The starting design is a 92-residue minibinder against riboflavin kinase from Euryarchaeota. One of its strands lies across the target's helices and strands, flanked by a second strand and an acidic loop. All structures and outcomes here are computed predictions, not measurements.

Target sequence: MRSIMEVETLKRLALMGANKEQVSLSSSIFATSLGMSPQTAARRLSALEEDGYITRVVTPEGQKVRITEKGITCLKSEYRDYCSIFEDGGAPVMRGKVVTGLGEGQYYISLDGYRNQFNDKLGFDPYPGTLNVRLTEPFIPAEHEAVVIAGFKGENRTFGGCKCYPVRIKGVRAAIIRPDRTSYPPNLIEIIAPIKLRESLGLRDGDEVEVTLE

Starting binder: GDKLVLSLNIDDDDDDDDDATAIDANGNEIPATATRSDDGDIVTFDTPQGIYTFDLDDDDDTTAATDSNGATVTIDNIYMSKNQIVIFITVH

The predicted pose of the binder on its target:
Amino acid sequence: MRSIMEVETLKRLALMGANKEQVSLSSSIFATSLGMSPQTAARRLSALEEDGYITRVVTPEGQKVRITEKGITCLKSEYRDYCSIFEDGGAPVMRGKVVTGLGEGQYYISLDGYRNQFNDKLGFDPYPGTLNVRLTEPFIPAEHEAVVIAGFKGENRTFGGCKCYPVRIKGVRAAIIRPDRTSYPPNLIEIIAPIKLRESLGLRDGDEVEVTLE
Amino acid sequence: GDKLVLSLNIDDDDDDDDDATAIDANGNEIPATATRSDDGDIVTFDTPQGIYTFDLDDDDDTTAATDSNGATVTIDNIYMSKNQIVIFITVH
């Protein structure tokens, strides 16, 4: 069983870098930052070491601390709890409204250099067009695993790569497509799918949709 | 202020002469003895540089102890395990 104080102490050590490497620790400085006595800080460190959450080395110069794999697992459990609190208890759902896109995606999606990769890596052959959605909250790509679509050389030019993020919209398997060099606002996404989403789902500009990340 | 590292090795045998050591500001080991209270919360180190007493169960936000001469010492670092106590101080 982990106490609230043990988790807070581990977090503070991790913020100093102890999850990645041994860090030098002063009990008095550490204690002051947490509003406790040096004696209390020392007791908490001793308890963490006894329970296997950290290792320590003491030398005449001071003490050094490293968080163990058990300690990292403890912190990751806390991280998952925060994710559950803020992610509404399930697969992430994004809400937005259908908007008019730029139109250029239709041409690039149909190129064989991309289509072959979409088919191989996403499992579908995209309809040559995108559904554009303005989200109520920004899409944050760094929080999700991307399917990488490599750039390629065409006959007259080089085409850049992009990243795809599998999604589902009204039961249809689809993907968010983001060019590697995008200037799109963070709340604008483009969606590719094996069907024409507007016609198949009866969508018009301004209609509200939900997009679920898989 | 002069730095001093006070070490006590804790042995189940409760030998009369404890396994205390001290390291002075130059890195030299100097003689030390230590005693602990019955509950183990108070540790006293007797060194040629002074006698230093620490209450290891002190929950108050204090960073100082007093030597036998009344001089202020600052606790820089405390390491505690079931087998060892090491206290790093600066004497003012």
């Amino acid at each position: 069983m982990r106490s609230i104080m043990e988790v807070e102490t581990l977090k503070r050590l991790a913020l100093m870098g102890a999850n990645k490497e041994q860090v030098s620790l002063s009990s008095s400085i550490f204690a002051t930052s947490l509003g406790m006595s040096p004696q209390t800080a020392a007791r908490r460190l001793s308890a963490l070491e006894e329970d296997g959450y950290i290792t320590r080395v003491v030398t005449p110069e001071g003490q050094k601390v490293r968080i163990t794999e058990k300690g990292i697992t403890c912190l990751k459990s806390e991280y998952r709890d925060y994710c559950s609190i803020f992610e509404d208890g399930g697969a992430p759902v994004m809400r937005g409204k259908v908007v008019t896109g730029l139109g250029e995606g239709q041409y690039y999606i149909s190129l064989d250099g991309y289509r072959n990769q979409f088919n191989d890596k996403l499992g579908f052959d995209p309809y040559p067009g995108t559904l554009n959605v303005r989200l109520t909250e920004p899409f944050i790509p760094a929080e999700h695993e991307a399917v990488v679509i490599a750039g390629f050389k065409g006959e007259n030019r080089t085409f850049g790569g992009c990243k795809c993020y599998p999604v589902r919209i009204k039961g249809v398997r689809a993907a968010i497509i983001r060019p590697d060099r995008t200037s799109y606002p963070p709340n604008l996404i483009e969606i590719i799918a094996p069907i024409k989403l507007r016609e198949s789902l009866g969508l018009r500009d301004g209609d509200e949709v939900e997009v679920t990340l898989e | 202020g002069d730095k001093l590292v006070l070490s006590l090795n804790i042995d189940d045998d409760d030998d009369d002469d404890d396994d205390a050591t001290a390291i002075d500001a130059n890195g030299n080991e100097i003689p030390a003895t230590a005693t602990r209270s019955d509950d183990g919360d108070i540790v006293t180190f007797d060194t040629p540089q002074g006698i230093y007493t620490f209450d290891l169960d002190d929950d108050d936000d204090t960073t100082a102890a007093t030597d036998s001469n009344g001089a202020t010492v600052t606790i820089d670092n405390i390491y505690m395990s079931k087998n060892q106590i090491v206290i790093f101080i600066t004497v003012h």

Binder residues D76 to M80 form that central strand, running from target S26 and S28 toward S46 and R56. Binder V86 and F88 cover the target's V58 to G62 stretch, while the acidic loop meets target S37, Q39 and R43. Each mutant is built on and compared with the baseline, the best design so far.

## Mutant 1: D59L

Binder D59, in the acidic loop, forms a salt bridge with target R43. Would D59L make the binder better?

Prediction: Probably not; it looks far worse. Leucine rests against target T40 and hydrogen-bonds to S37 through its backbone, which apparently cannot replace the charge pairing.

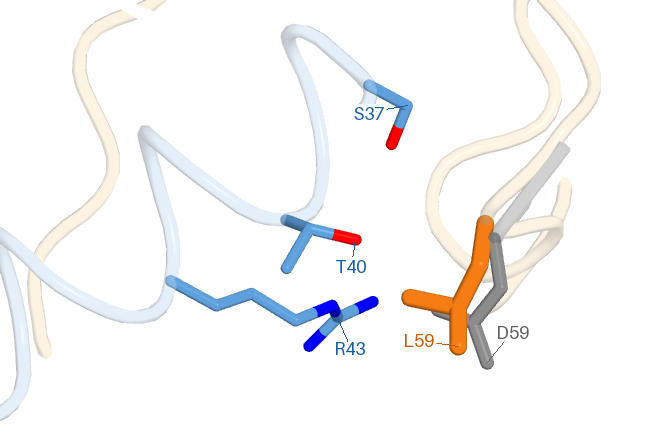
D59L beside target S37, T40 and R43, with the old side chain gray, the new one orange and target residues blue. Dashes in these pictures mark polar contacts in a single prediction; the text goes by what most predictions agree on, which may be fewer bonds.

## Mutant 2: Y79L

On the central strand, binder Y79 lies against target R56, V58 and Q63. Will Y79L let the binder engage the target more strongly?

Prediction: No, far less strongly. No reliable bound arrangement emerges, so new contacts are unknown. Leucine may lack the flat face this patch needs.

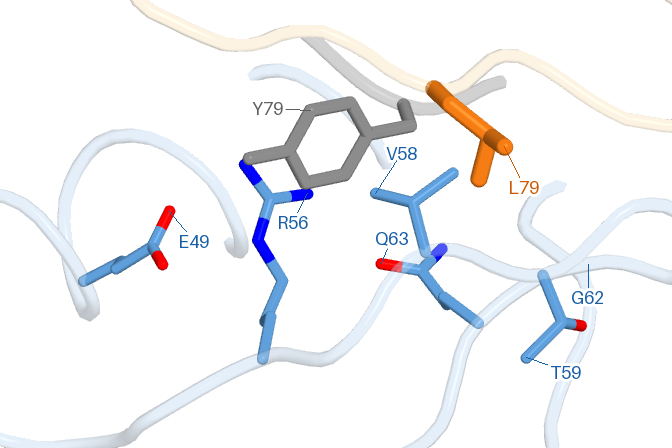
Y79L with target R56, V58 and Q63.

## Mutant 3: F88Y

Binder F88, on the flanking strand, touches target V58, T59, P60 and G62. Does the F88Y variant hold on more tightly?

Prediction: Seemingly not; its modelled grip stays similar. Tyrosine hydrogen-bonds to the target backbone at T59 and G62 and contacts P60 to G62. Lost packing on target V58, and between binder I23 and target P60, may offset this.

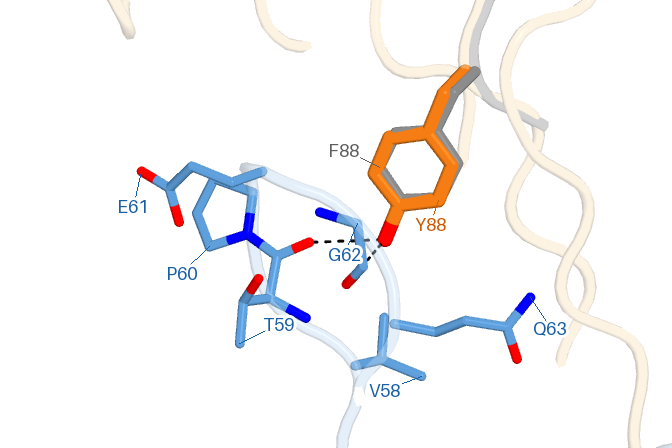
F88Y along target V58 to Q63.

## Mutant 4: Y79T+M80F

Binder Y79 covers target R56, V58 and Q63; its neighbor M80 touches target A42 and R43, with backbone bonds to S46 and R56. True or false: Y79T+M80F would outperform the baseline.

Prediction: False, it would badly underperform. The binder cannot be placed with confidence. Losing the tyrosine ring or crowding the target helix with phenylalanine could each be responsible.

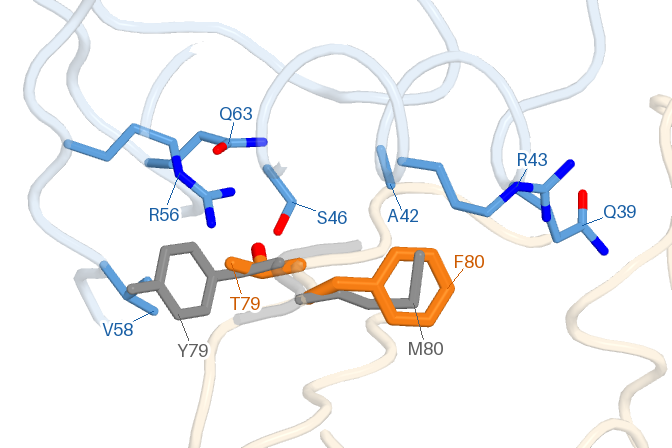
Y79T+M80F among target A42, R43, R56 and V58.

## Mutant 5: D58F

In the binder's loop, the D58 backbone hydrogen-bonds to target S37. Would D58F improve the binder?

Prediction: Probably not; it looks unchanged. The bond survives, presumably because it needs no particular side chain, and the ring's new contact with target Q39 brings no evident gain.

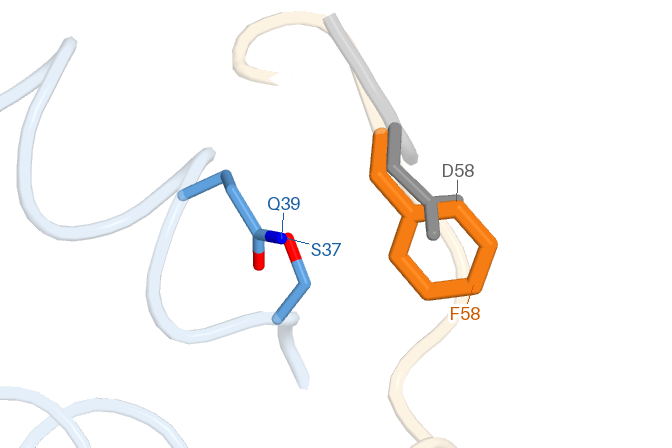
D58F near target S37 and Q39.

## Mutant 6: L56M+I78E

Binder loop residue L56 bonds to target R43 through its backbone. Central-strand I78 nestles against target P38, Q39 and A42, with backbone bonds to S27 and Q63. Will L56M+I78E engage the target more strongly?

Prediction: No, much less strongly. The backbone bonds persist, but glutamate packs only against target A42. Putting a charge in a largely nonpolar spot is the likelier cause, though neither swap is isolated.

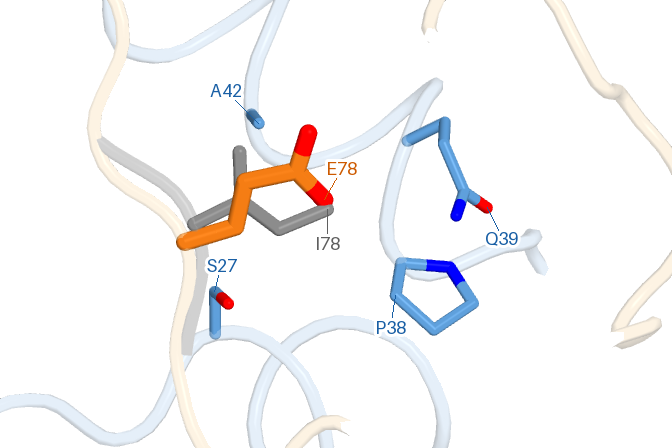
I78E with target S27, P38, Q39 and A42.

## Mutant 7: V86I+F88Q

Binder V86 and F88 share target V58, and F88 also reaches T59, P60 and G62. Does V86I+F88Q hold on more tightly?

Prediction: Seemingly not; its predicted grip loosens. Isoleucine keeps target V58, while glutamine trades packing for hydrogen bonds to the T59 and P60 backbone. The central strand also loses bonds to target L25 and Q63. The missing ring may matter most, but V86I could contribute.

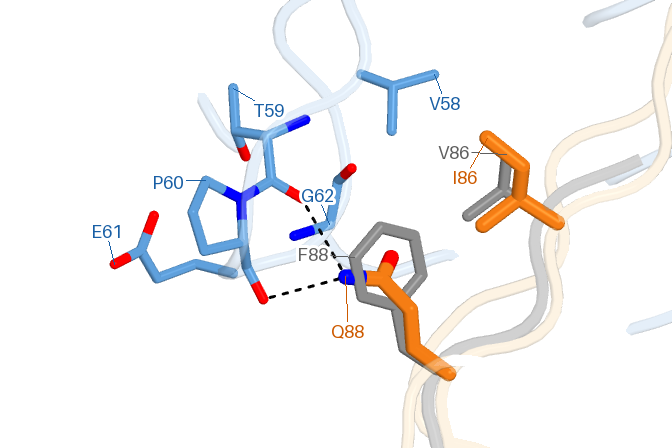
V86I+F88Q facing target V58 to G62.

## Mutant 8: F88W

The baseline is still the starting design, with binder F88 on target V58, T59, P60 and G62. True or false: F88W would outperform it.

Prediction: True, it is expected to bind better and becomes the baseline. Tryptophan covers target V58, E61 and G62 and hydrogen-bonds to the P60 backbone. A broad ring with its own donor seems to outweigh the contacts lost by binder I23 and V86.

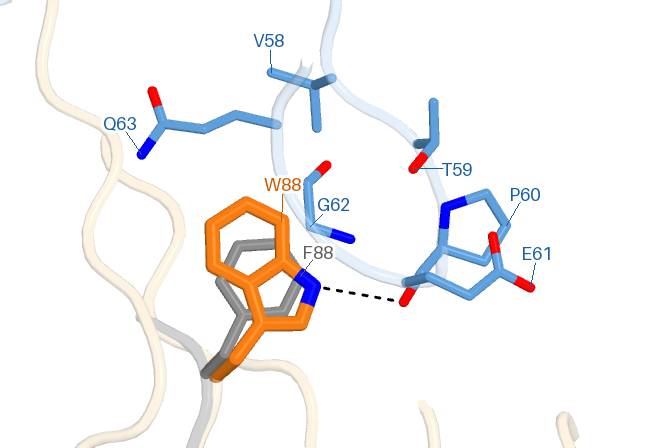
F88W beside target V58 to Q63.

## Mutant 9: Y79V

The ring of binder Y79 spans target R56, V58 and Q63. Would Y79V make the binder better?

Prediction: Probably not; it looks worse. Valine retains target V58 and Q63 but appears too short to reach R56. An added backbone bond between binder D76 and target S27 does not compensate.

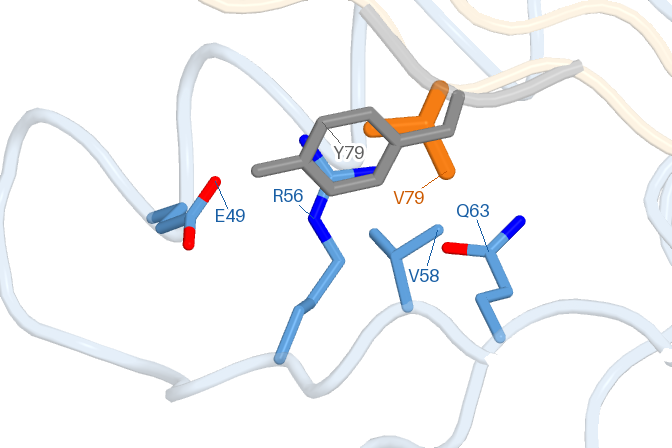
Y79V near target E49, R56, V58 and Q63.

## Mutant 10: D61P

Binder loop residue D61 only grazes target M36 and S37. Will D61P let the binder engage more strongly?

Prediction: Yes, stronger binding is predicted, and D61P joins the baseline. Proline settles against target M36, and binder I23 regains target P60. The nonpolar ring plausibly suits methionine and may stiffen the loop.

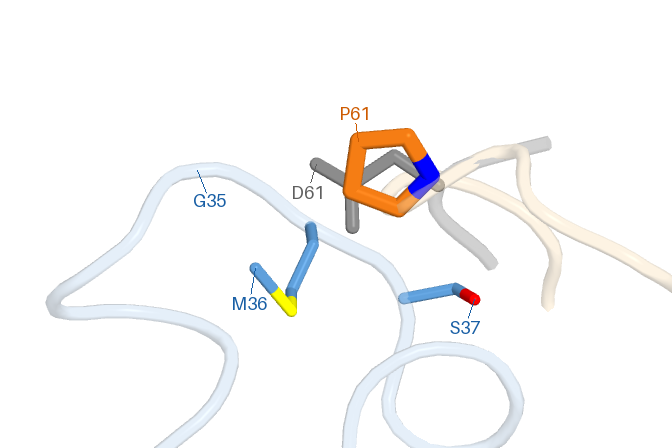
D61P with target G35, M36 and S37.

## Mutant 11: A65L+M80L

Binder loop residue A65 has no lasting target contact, whereas M80 leans on target A42 and R43. Does A65L+M80L hold on more tightly?

Prediction: Seemingly yes, and both swaps carry forward. Binder L80 keeps methionine's contacts, and L65 still has no consistent partner. Elsewhere, binder I75 meets target P38, and binder K82 forms a salt bridge with target E50. A subtle repositioning may explain this, but neither swap can be credited alone.

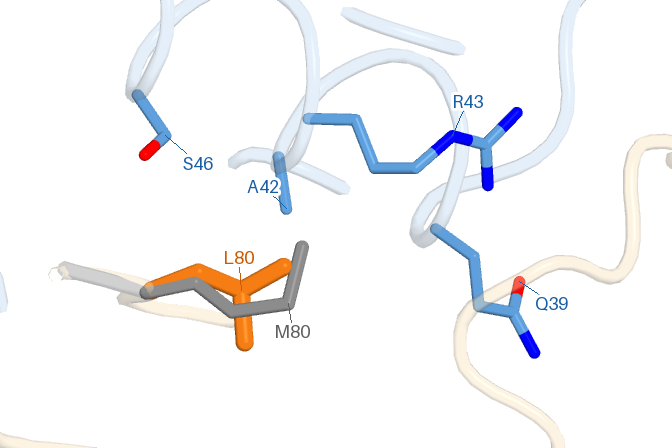
M80L beside target Q39, A42, R43 and S46.

## Mutant 12: N77D

Binder N77, on the central strand, touches target S26 and hydrogen-bonds to S27, Q63 and the L25 and S27 backbone. True or false: N77D would outperform the baseline.

Prediction: False, the two would tie. Aspartate loses target L25 and S26 but still bonds to S27 and Q63, adding the Q63 backbone. One polar network seemingly replaces another.

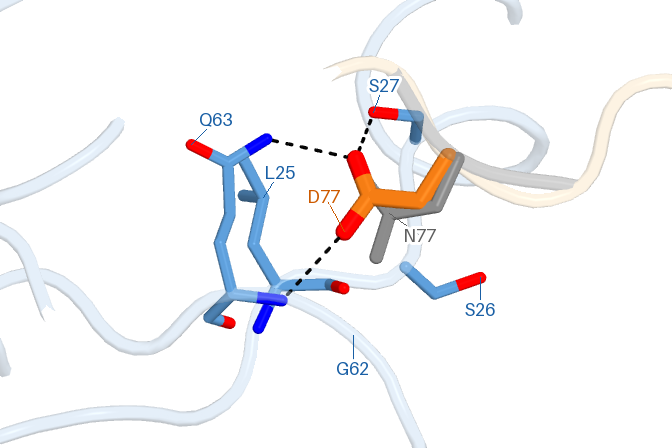
N77D among target L25, S26, S27 and Q63.

## Mutant 13: L56V

Binder L56 reaches target R43 through a backbone hydrogen bond. Would L56V make the binder better?

Prediction: Probably not; it looks unchanged. Valine preserves the bond, and binder D58 now touches target Q39. The side chain at 56 probably contributes little.

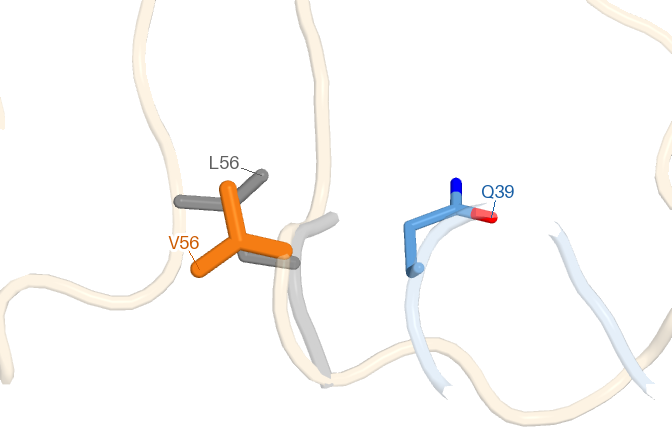
L56V near target Q39.

## Mutant 14: D58F+Y79Q

Binder D58 bonds to target S37, and binder Y79 rests on target R56, V58 and Q63. Will D58F+Y79Q engage the target more strongly?

Prediction: No, far less strongly. Phenylalanine keeps target S37 and adds Q39, glutamine loses target Q63, and binder D55 loses its bond to target Q39. Since D58F alone is neutral on an earlier baseline, suspicion falls on removing the tyrosine ring.

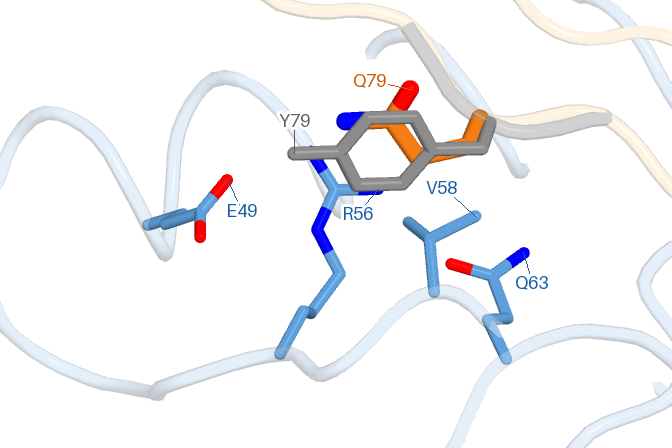
Y79Q with target E49, R56, V58 and Q63.

## Mutant 15: Y79W

Binder Y79 presents an aromatic face to target R56, V58 and Q63. Does Y79W hold on more tightly?

Prediction: Seemingly not; its computed grip stays similar. Tryptophan keeps those partners and adds target V57, while binder K82 loses its salt bridge to target E50. Either aromatic ring appears to serve.

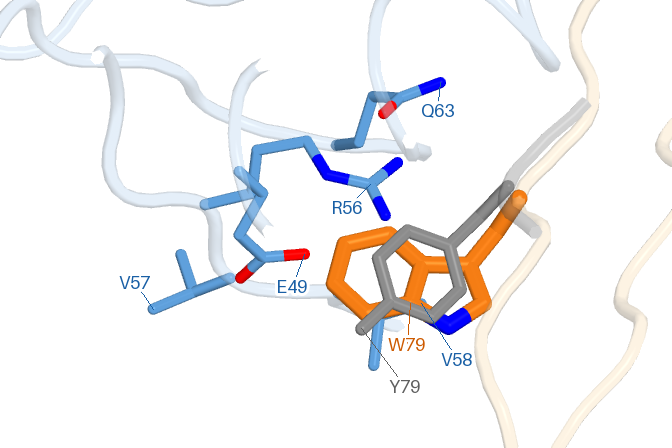
Y79W beside target R56, V57, V58 and Q63.

## Mutant 16: V5L+D57I

Binder V5, on the first strand, just brushes target P60, and binder loop residue D57 forms a salt bridge with target R43. True or false: V5L+D57I would outperform the baseline.

Prediction: False, they would tie. Leucine contacts target P60, and isoleucine lies along R43. The added packing may balance the lost charge pair.

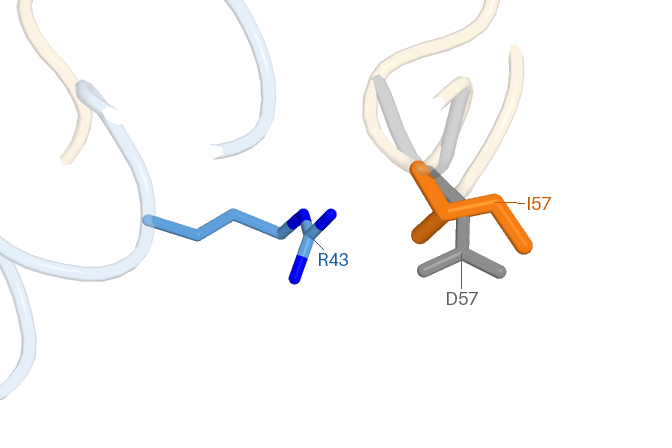
D57I next to target R43.

## What this target wants

The best design carries D61P+A65L+M80L+F88W and is predicted to bind far better than the start, with a confidently modelled interface.

Final binder: GDKLVLSLNIDDDDDDDDDATAIDANGNEIPATATRSDDGDIVTFDTPQGIYTFDLDDDDPTTALTDSNGATVTIDNIYLSKNQIVIWITVH

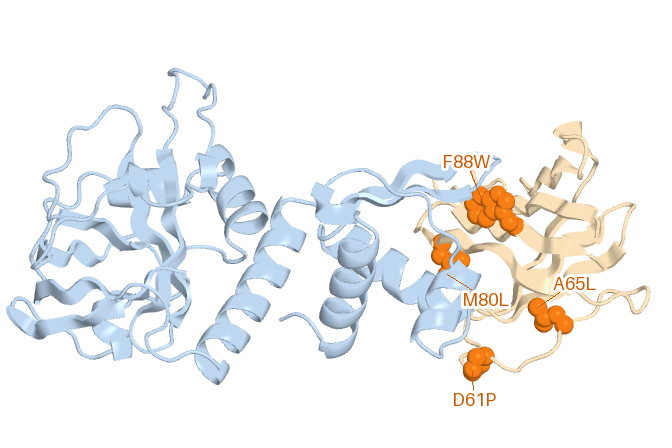
The whole final complex, with the target pale blue, the binder pale orange and side chains differing from the start as orange spheres.

The predictions favor a binder strand, positions 76 to 80, anchored by backbone hydrogen bonds. Along it, they favor asparagine or aspartate at 77, nonpolar isoleucine at 78, and an aromatic ring at 79 over target R56, V58 and Q63. Leucine suits binder position 80, at least together with leucine at 65.

On the binder's flanks, the predictions favor tryptophan at 88 against target V58 to G62, proline at 61 beside target M36, and acidic loop character near target R43, although D57 appears more replaceable than D59 does in the starting design. Binder positions 56 and 58 bond through their backbones and tolerate the swaps tried there singly.

The changes to avoid are nonaromatic residues at binder position 79 and leucine at 59. Judging only from paired swaps, a charge at 78 and loss of the ring at 88 also look unfavorable.